Fitting a nanobody to adenine phosphoribosyltransferase

The site on adenine phosphoribosyltransferase from Hexamita inflata posed a problem of mixed chemistry. A loop of proline, isoleucine and glycine offered nonpolar surface and exposed backbone, while neighbouring stretches set hydrophobic side chains among lysines and carboxylates. A nanobody had to accommodate both. The structures and binding effects described here are credible, but all were computed and none was measured.

Target sequence: MDPQSLIRNVPDFPIPGIIFKDFGPVFANGEAVKILVQKLKEKITVKPTKIILLEARGYLLGSILAHELGCGFVLVRKPGKLPGETFSTNFDLEYKKGEGFEMQKGLLTPDDIVIIHDDVLATGGTAKAAIDLVLMAGVKPENISLCFLSEMEELKGSDKLKGYDHFSLYQV

Starting nanobody: EVQLVESGGGQVETGGSLRLSCQASGSLDNLRAMAWFRQRPGKEREFVATIVIATGRTTYGSSVKGRFTISRDNAKSTVYLQMNSLKPEDTAVYYCYAYDYGSESWGQGTQVTVSS

A model of the two together, with the target as the first chain:
């Protein structure tokens, strides 16, 4: 069974002129979920200590991946959604209210080996923000890698990840 | 979330033209699309135009097709709406919108008033 074949194209969502790649049918299929997690595991070459999950669709398979790899996970969220003290990508940009991403302090250490996960590598902006947050937590750059279910190559998001080991299972 | 600031609204006579601008706080390269919506008096917000950032592909609402043009200037992180052949029914608050793959951002709106 090919999980990619379950992805549904939804035209004019969220607005006219956009084709949304709907992973709902993929996630609703337990065999597809198992296959995707196994494919991710097979391509991962490090033993991570934490998986970094990107809001919100990265949480879904990424949390399962963390379980299957025997490690915990840490969330990256949009501003204002995490309790306690956070690292923020807009820390020095006071005029950009509601912009950027946050990650809770105290969950990572410099010794962590992290994999950042999201379902789609598109423009690379969210992924780059996650790298920045993980670096703020003191994780060594050589201990940061990324994995995605799919990549929109035309958007060249991989360019923002230059210097970091990363892969995507599918091209869409 | 990207911040969006609209400008260029105002009052114009029927048959006239206006150009709206929407400046984004970050690079347009981080967005899937930008769009314009409008809310006419007593109506729900309605779609006006979309531009897909990576490809430049545009889509228009039926009521404005042929009269309005959406465009972008990536160097200025700005999207434009050129409104020609304006009609009184185009009177509305025009909102800029940005979509970045699961996240939406809206501007605060700019008033356009077309007098007869």

Numbering is sequential along each chain, without an antibody scheme, and residues belong to the nanobody unless marked as the target's. At the start, F37, F47, T50, T59, Y97 and Y99 lay against the target loop from P14 to G17. In CDR2, A54 and T55 met target L155 and E154, respectively, while Y101 of CDR3 rested on target A122. Each design was built on the baseline, the best sequence up to that point, and compared with it.

The first design, Y101->L/E104->W, left the modelled interface about the same. Within CDR3, leucine lay against target V120 where tyrosine had met target A122, exchanging one nonpolar contact for another. E104 had only grazed target P14, and the larger tryptophan found no consistent partner. Neither substitution was kept.

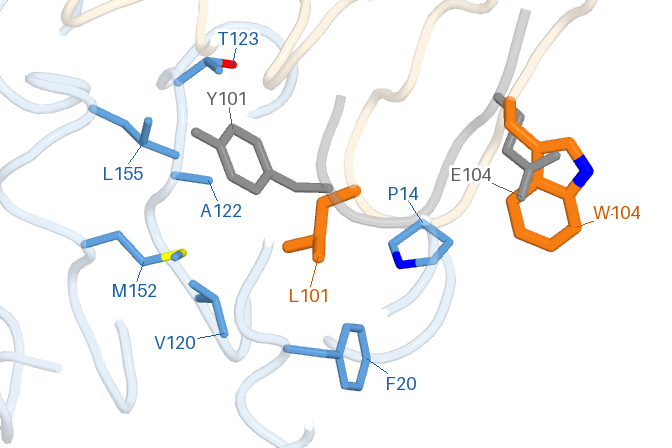
Y101->L/E104->W near target P14, V120 and A122, with old side chains gray, new ones orange and target residues blue. Only one of the repeated predictions is pictured each time, with dashes for its possible hydrogen bonds; some don't hold up in repeat predictions, and the text doesn't count them.

With N30->D/S103->D, the modelled interface was essentially unchanged. N30 in CDR1 and S103 in CDR3 had made only glancing contacts, and the aspartates formed salt bridges with target K160 and K78, respectively. Exposed ion pairs often gain little more than they cost in lost hydration, which may have applied here. The starting sequence remained the baseline.

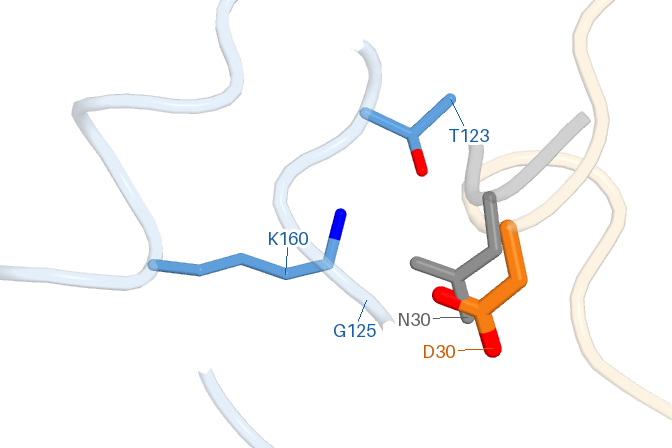
N30->D beside target T123, G125 and K160.

The CDR2 pair A54->F/R57->H made no appreciable difference to the modelled interface. Phenylalanine extended the alanine's contact with target L155 to target E154, but histidine lost the arginine's hydrogen bond to the backbone of target G17. Gain and loss may have cancelled, and the pair was set aside.

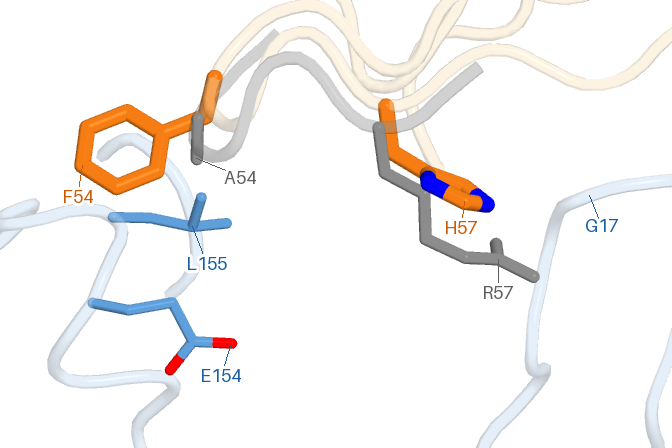
A54->F/R57->H with target G17, E154 and L155.

After G26->N/A33->I, the modelled interface deteriorated sharply. These small CDR1 residues had lightly touched target E99 and I18, respectively. The altered nanobody could not be placed reliably on the target, so there were no new contacts to explain the result. Losing glycine's flexibility or adding isoleucine's bulk could have disturbed the loop.

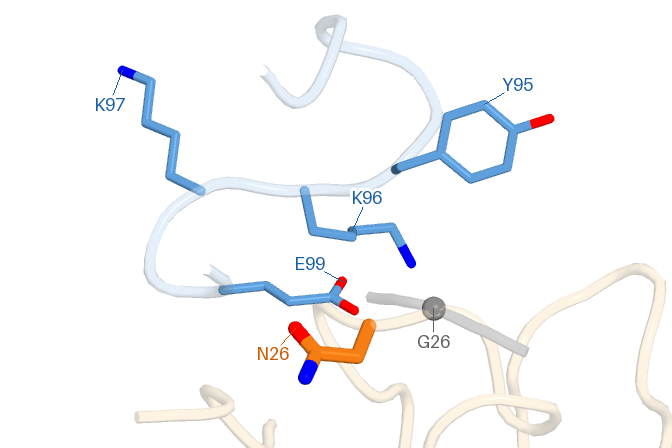
G26->N near target Y95, K96, K97 and E99.

The design D29->S/R57->K held the modelled interface at about the baseline level and was not adopted. In CDR1, D29 had skimmed target T123 and K160, whereas S29 hydrogen-bonded to that lysine through its backbone. K57 preserved the arginine's charge but lost its bond to target G17, possibly offsetting the gain.

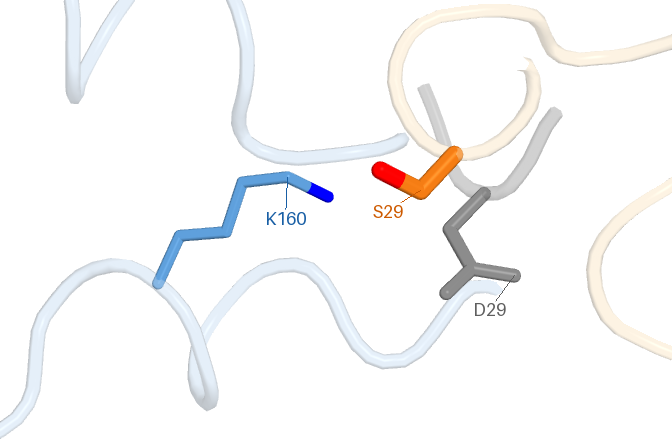
D29->S beside target K160.

The modelled interface deteriorated greatly with A35->M/T55->E. Beforehand, A35 of CDR1 had just reached target I15, and T55 had rested against target E154; afterwards, no dependable arrangement of the complex emerged. Methionine may have crowded the target loop, and glutamate may have repelled target E154, but the effects could not be separated.

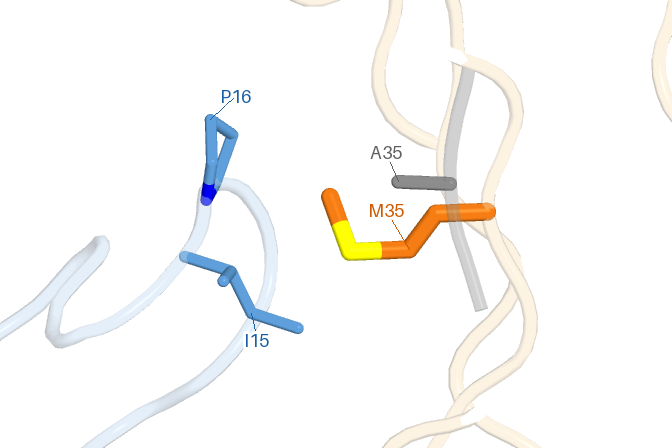
A35->M next to target I15 and P16.

Combining T50->Y/Y99->M caused a severe deterioration of the modelled interface. T50 in CDR2 had touched target I15 and hydrogen-bonded to the backbone of target P16, while Y99 in CDR3 lay against target P14. The variant's position was too uncertain to assign contacts. A bulky ring at 50 and the loss of one at 99 could each have spoiled the fit around this loop.

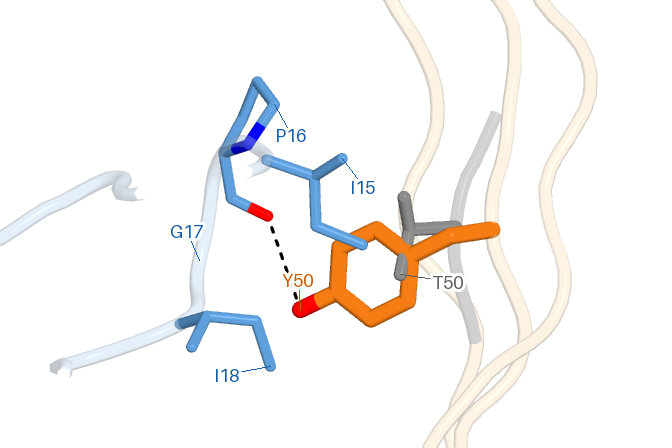
T50->Y alongside target I15, P16, G17 and I18.

With D29->S/R32->A in CDR1, the modelled interface improved. S29 again made its backbone hydrogen bond to target K160. R32 had bonded to the backbone of target I19 and leaned on target M152, whereas alanine only brushed target T123 and L155. Meanwhile Y101 gained contact with target F20 and a hydrogen bond to the backbone of target K21. Removing the long arginine may have let CDR3 settle closer, although neither substitution was tested alone. This design became the baseline.

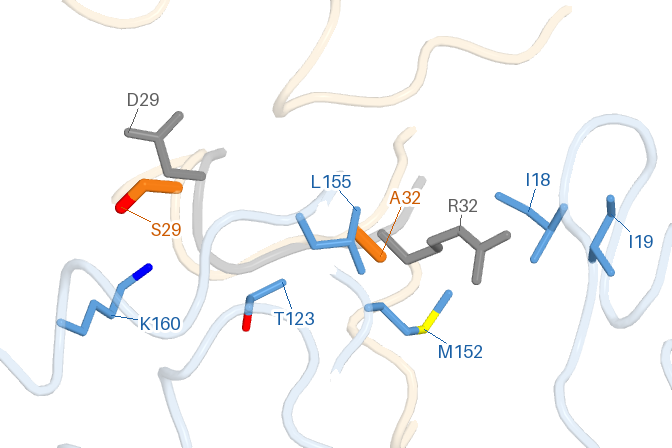
D29->S/R32->A among target I19, T123, M152, L155 and K160.

The substitutions V52->I/T55->S improved the modelled interface. V52 had sat loosely among target G17, I18, E154 and L155, and isoleucine, one carbon larger, packed against target E154. Serine kept the threonine's contact with that glutamate and added a hydrogen bond to it, while A54 gained contact with target K156. CDR2 thus appeared to suit both the glutamate's hydrocarbon stem and its polar tip. Both substitutions were carried forward.

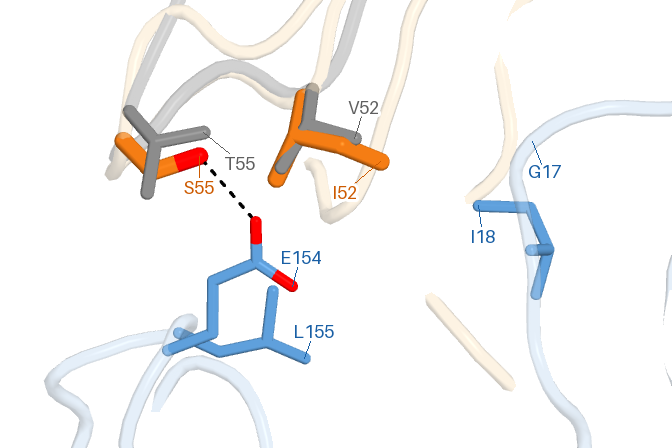
V52->I/T55->S with target G17, I18, E154 and L155.

Under T50->G/Y99->R, the modelled interface deteriorated markedly. Glycine lost the threonine's hydrogen bond to target P16 and scarcely reached target I15. Arginine still met target P14 but lacked the contact that Y99 made with target I18 in this baseline. The nanobody also sat differently on the target, suggesting that one or both original residues helped to orient it.

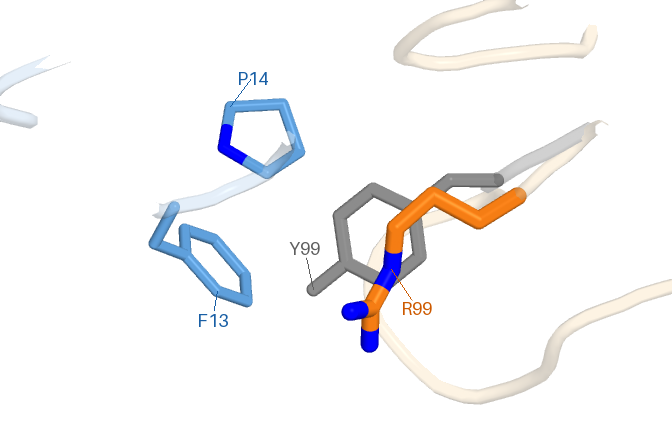
Y99->R near target F13 and P14, with the old nanobody superimposed on the new pose.

A35->M/S55->N brought a large deterioration in the modelled interface. No trustworthy placement was found, so the fate of the serine's hydrogen bond to target E154 and the alanine's light contact with target I15 was unknown. Both designs containing M35 had now fared badly, consistent with limited room there, but both had also altered position 55.

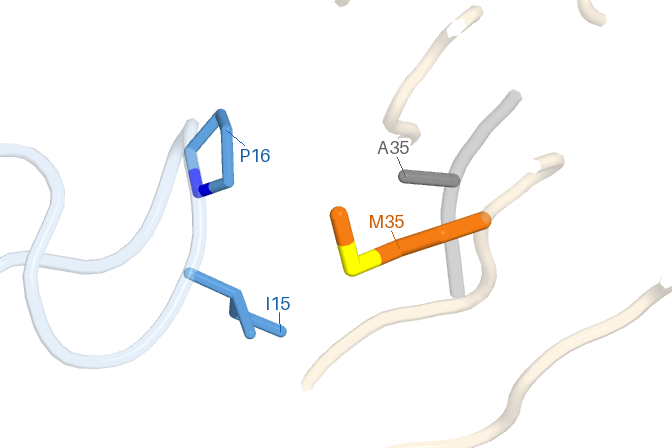
A35->M beside target I15 and P16.

The modelled interface stayed roughly level with Y97->I/Y101->F, and the baseline was retained. Isoleucine gave up the tyrosine's contact with target I15. Lacking a hydroxyl, F101 lost the hydrogen bond to target K21; it also left target F20 and V120, kept target A122 and M152, and reached target L155. E104 gained contact with target P14, perhaps compensating in part.

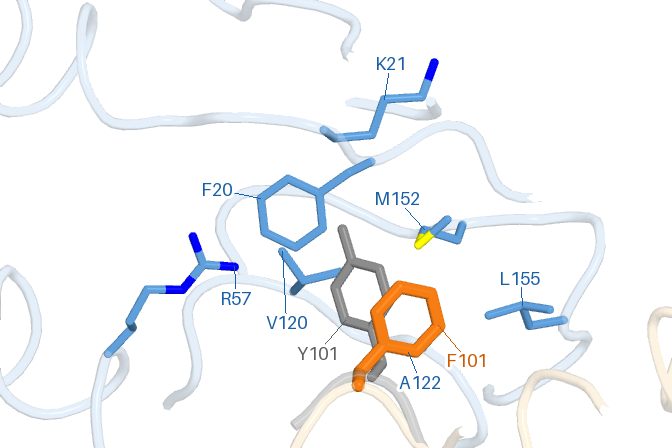
Y101->F among target F20, K21, V120, A122, M152 and L155.

Introducing Y101->E/S103->D improved the modelled interface. D103 turned the serine's faint contact with target K78 into a salt bridge. E101 still rested on target A122, but it gave up the tyrosine's other contacts and put a negative charge near target D118. The contacts did not readily explain the improvement, especially as the same salt bridge had accompanied no gain in the second design. The two substitutions entered the baseline together.

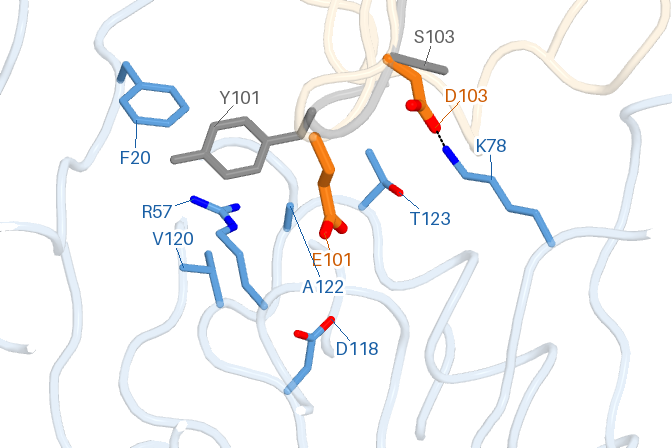
Y101->E/S103->D with target F20, K78, D118, V120 and A122.

With I52->L/R57->N, the modelled interface deteriorated steeply. By this stage R57 formed a salt bridge with target E154 as well as its hydrogen bond to target G17, and asparagine maintained neither. Leucine, branched differently from isoleucine, left target E154 and only grazed target G17 and I18. The S55 hydrogen bond and the contacts of A32 with target L155 and A54 with target K156 also disappeared, suggesting that the whole patch had loosened.

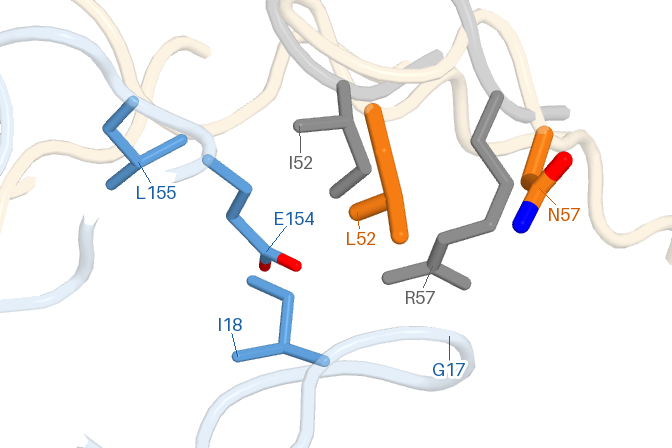
I52->L/R57->N near target G17, I18, E154 and L155.

A54->P/R57->N made the modelled interface deteriorate greatly. Proline kept the alanine's contact with target L155 but not target K156, N57 again lacked both of the arginine's interactions, and I52 lost its packing against target E154. Histidine and lysine had been tolerated at 57 before the salt bridge appeared, so arginine may have grown more important. Alternatively, asparagine or its partner substitutions may have been especially disruptive.

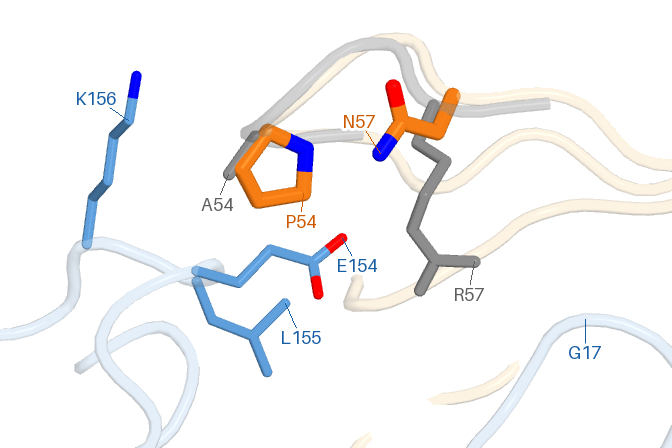
A54->P/R57->N beside target G17, E154, L155 and K156.

Following N30->Q/A35->T, the modelled interface deteriorated severely. Glutamine remained as marginal as asparagine near target T123, G125 and K160, and threonine, like alanine, hardly met target I15. These local contacts explained little, but T59 lost contact with target P16 and Y99 with target I18. A larger residue at 35 may have nudged the target loop, as the methionine designs also suggested, though no design isolated that effect.

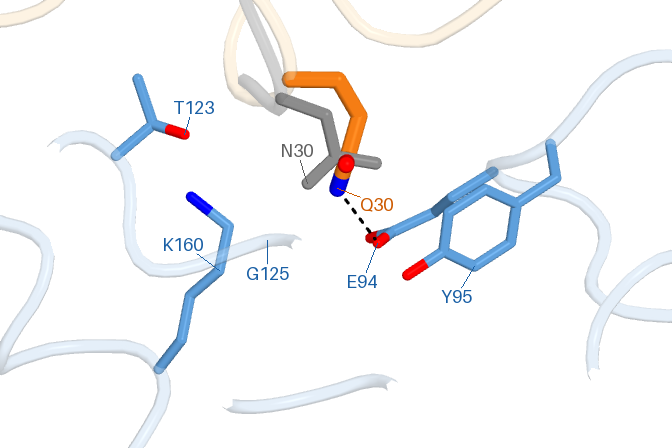
N30->Q with target T123, G125 and K160.

The best design overall carried D29->S/R32->A/V52->I/T55->S/Y101->E/S103->D. Its modelled interface was greatly improved over the start and was predicted with confidence.

Final nanobody: EVQLVESGGGQVETGGSLRLSCQASGSLSNLAAMAWFRQRPGKEREFVATIIIASGRTTYGSSVKGRFTISRDNAKSTVYLQMNSLKPEDTAVYYCYAYDEGDESWGQGTQVTVSS

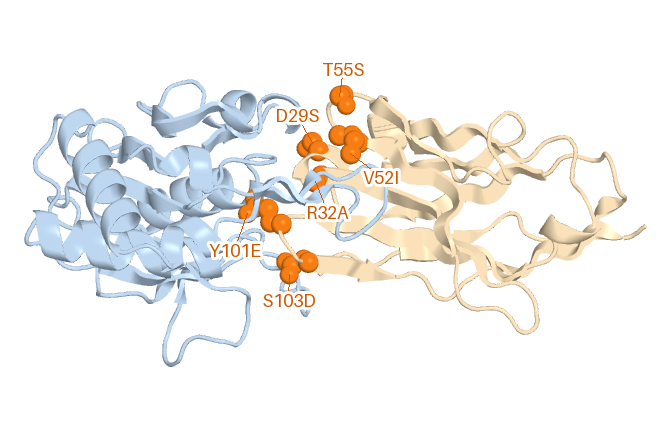
The final complex, with the target pale blue, the nanobody pale orange and side chains that differ from the start as orange spheres.

For this target, the predictions favored a close fit around its loop from P14 to I18. Aromatic F37, F47, Y97 and Y99 supplied nonpolar surface, A33 and T59 added packing, and T50 bonded to the loop's backbone. Around target E154, L155 and K156, they favored isoleucine at 52, alanine at 32 and 54, a small hydrogen-bonding serine at 55, and an arginine at 57 long enough to link target G17 and E154. S29 near target K160 and the acidic pair at 101 and 103, with D103 facing target K78, were favored in the combinations tested, while positions 97 and 101 tolerated quite different side chains.

The predictions disfavored designs that enlarged G26 and A33 together, enlarged A35, replaced T50 and Y99 together, or dismantled the contacts around target E154. Because substitutions came in pairs, these cautions apply most securely to those pairs. An added salt bridge or a larger hydrophobic group did not guarantee a better modelled interface, and every improvement left the residues that gripped the target's nonpolar loop largely intact.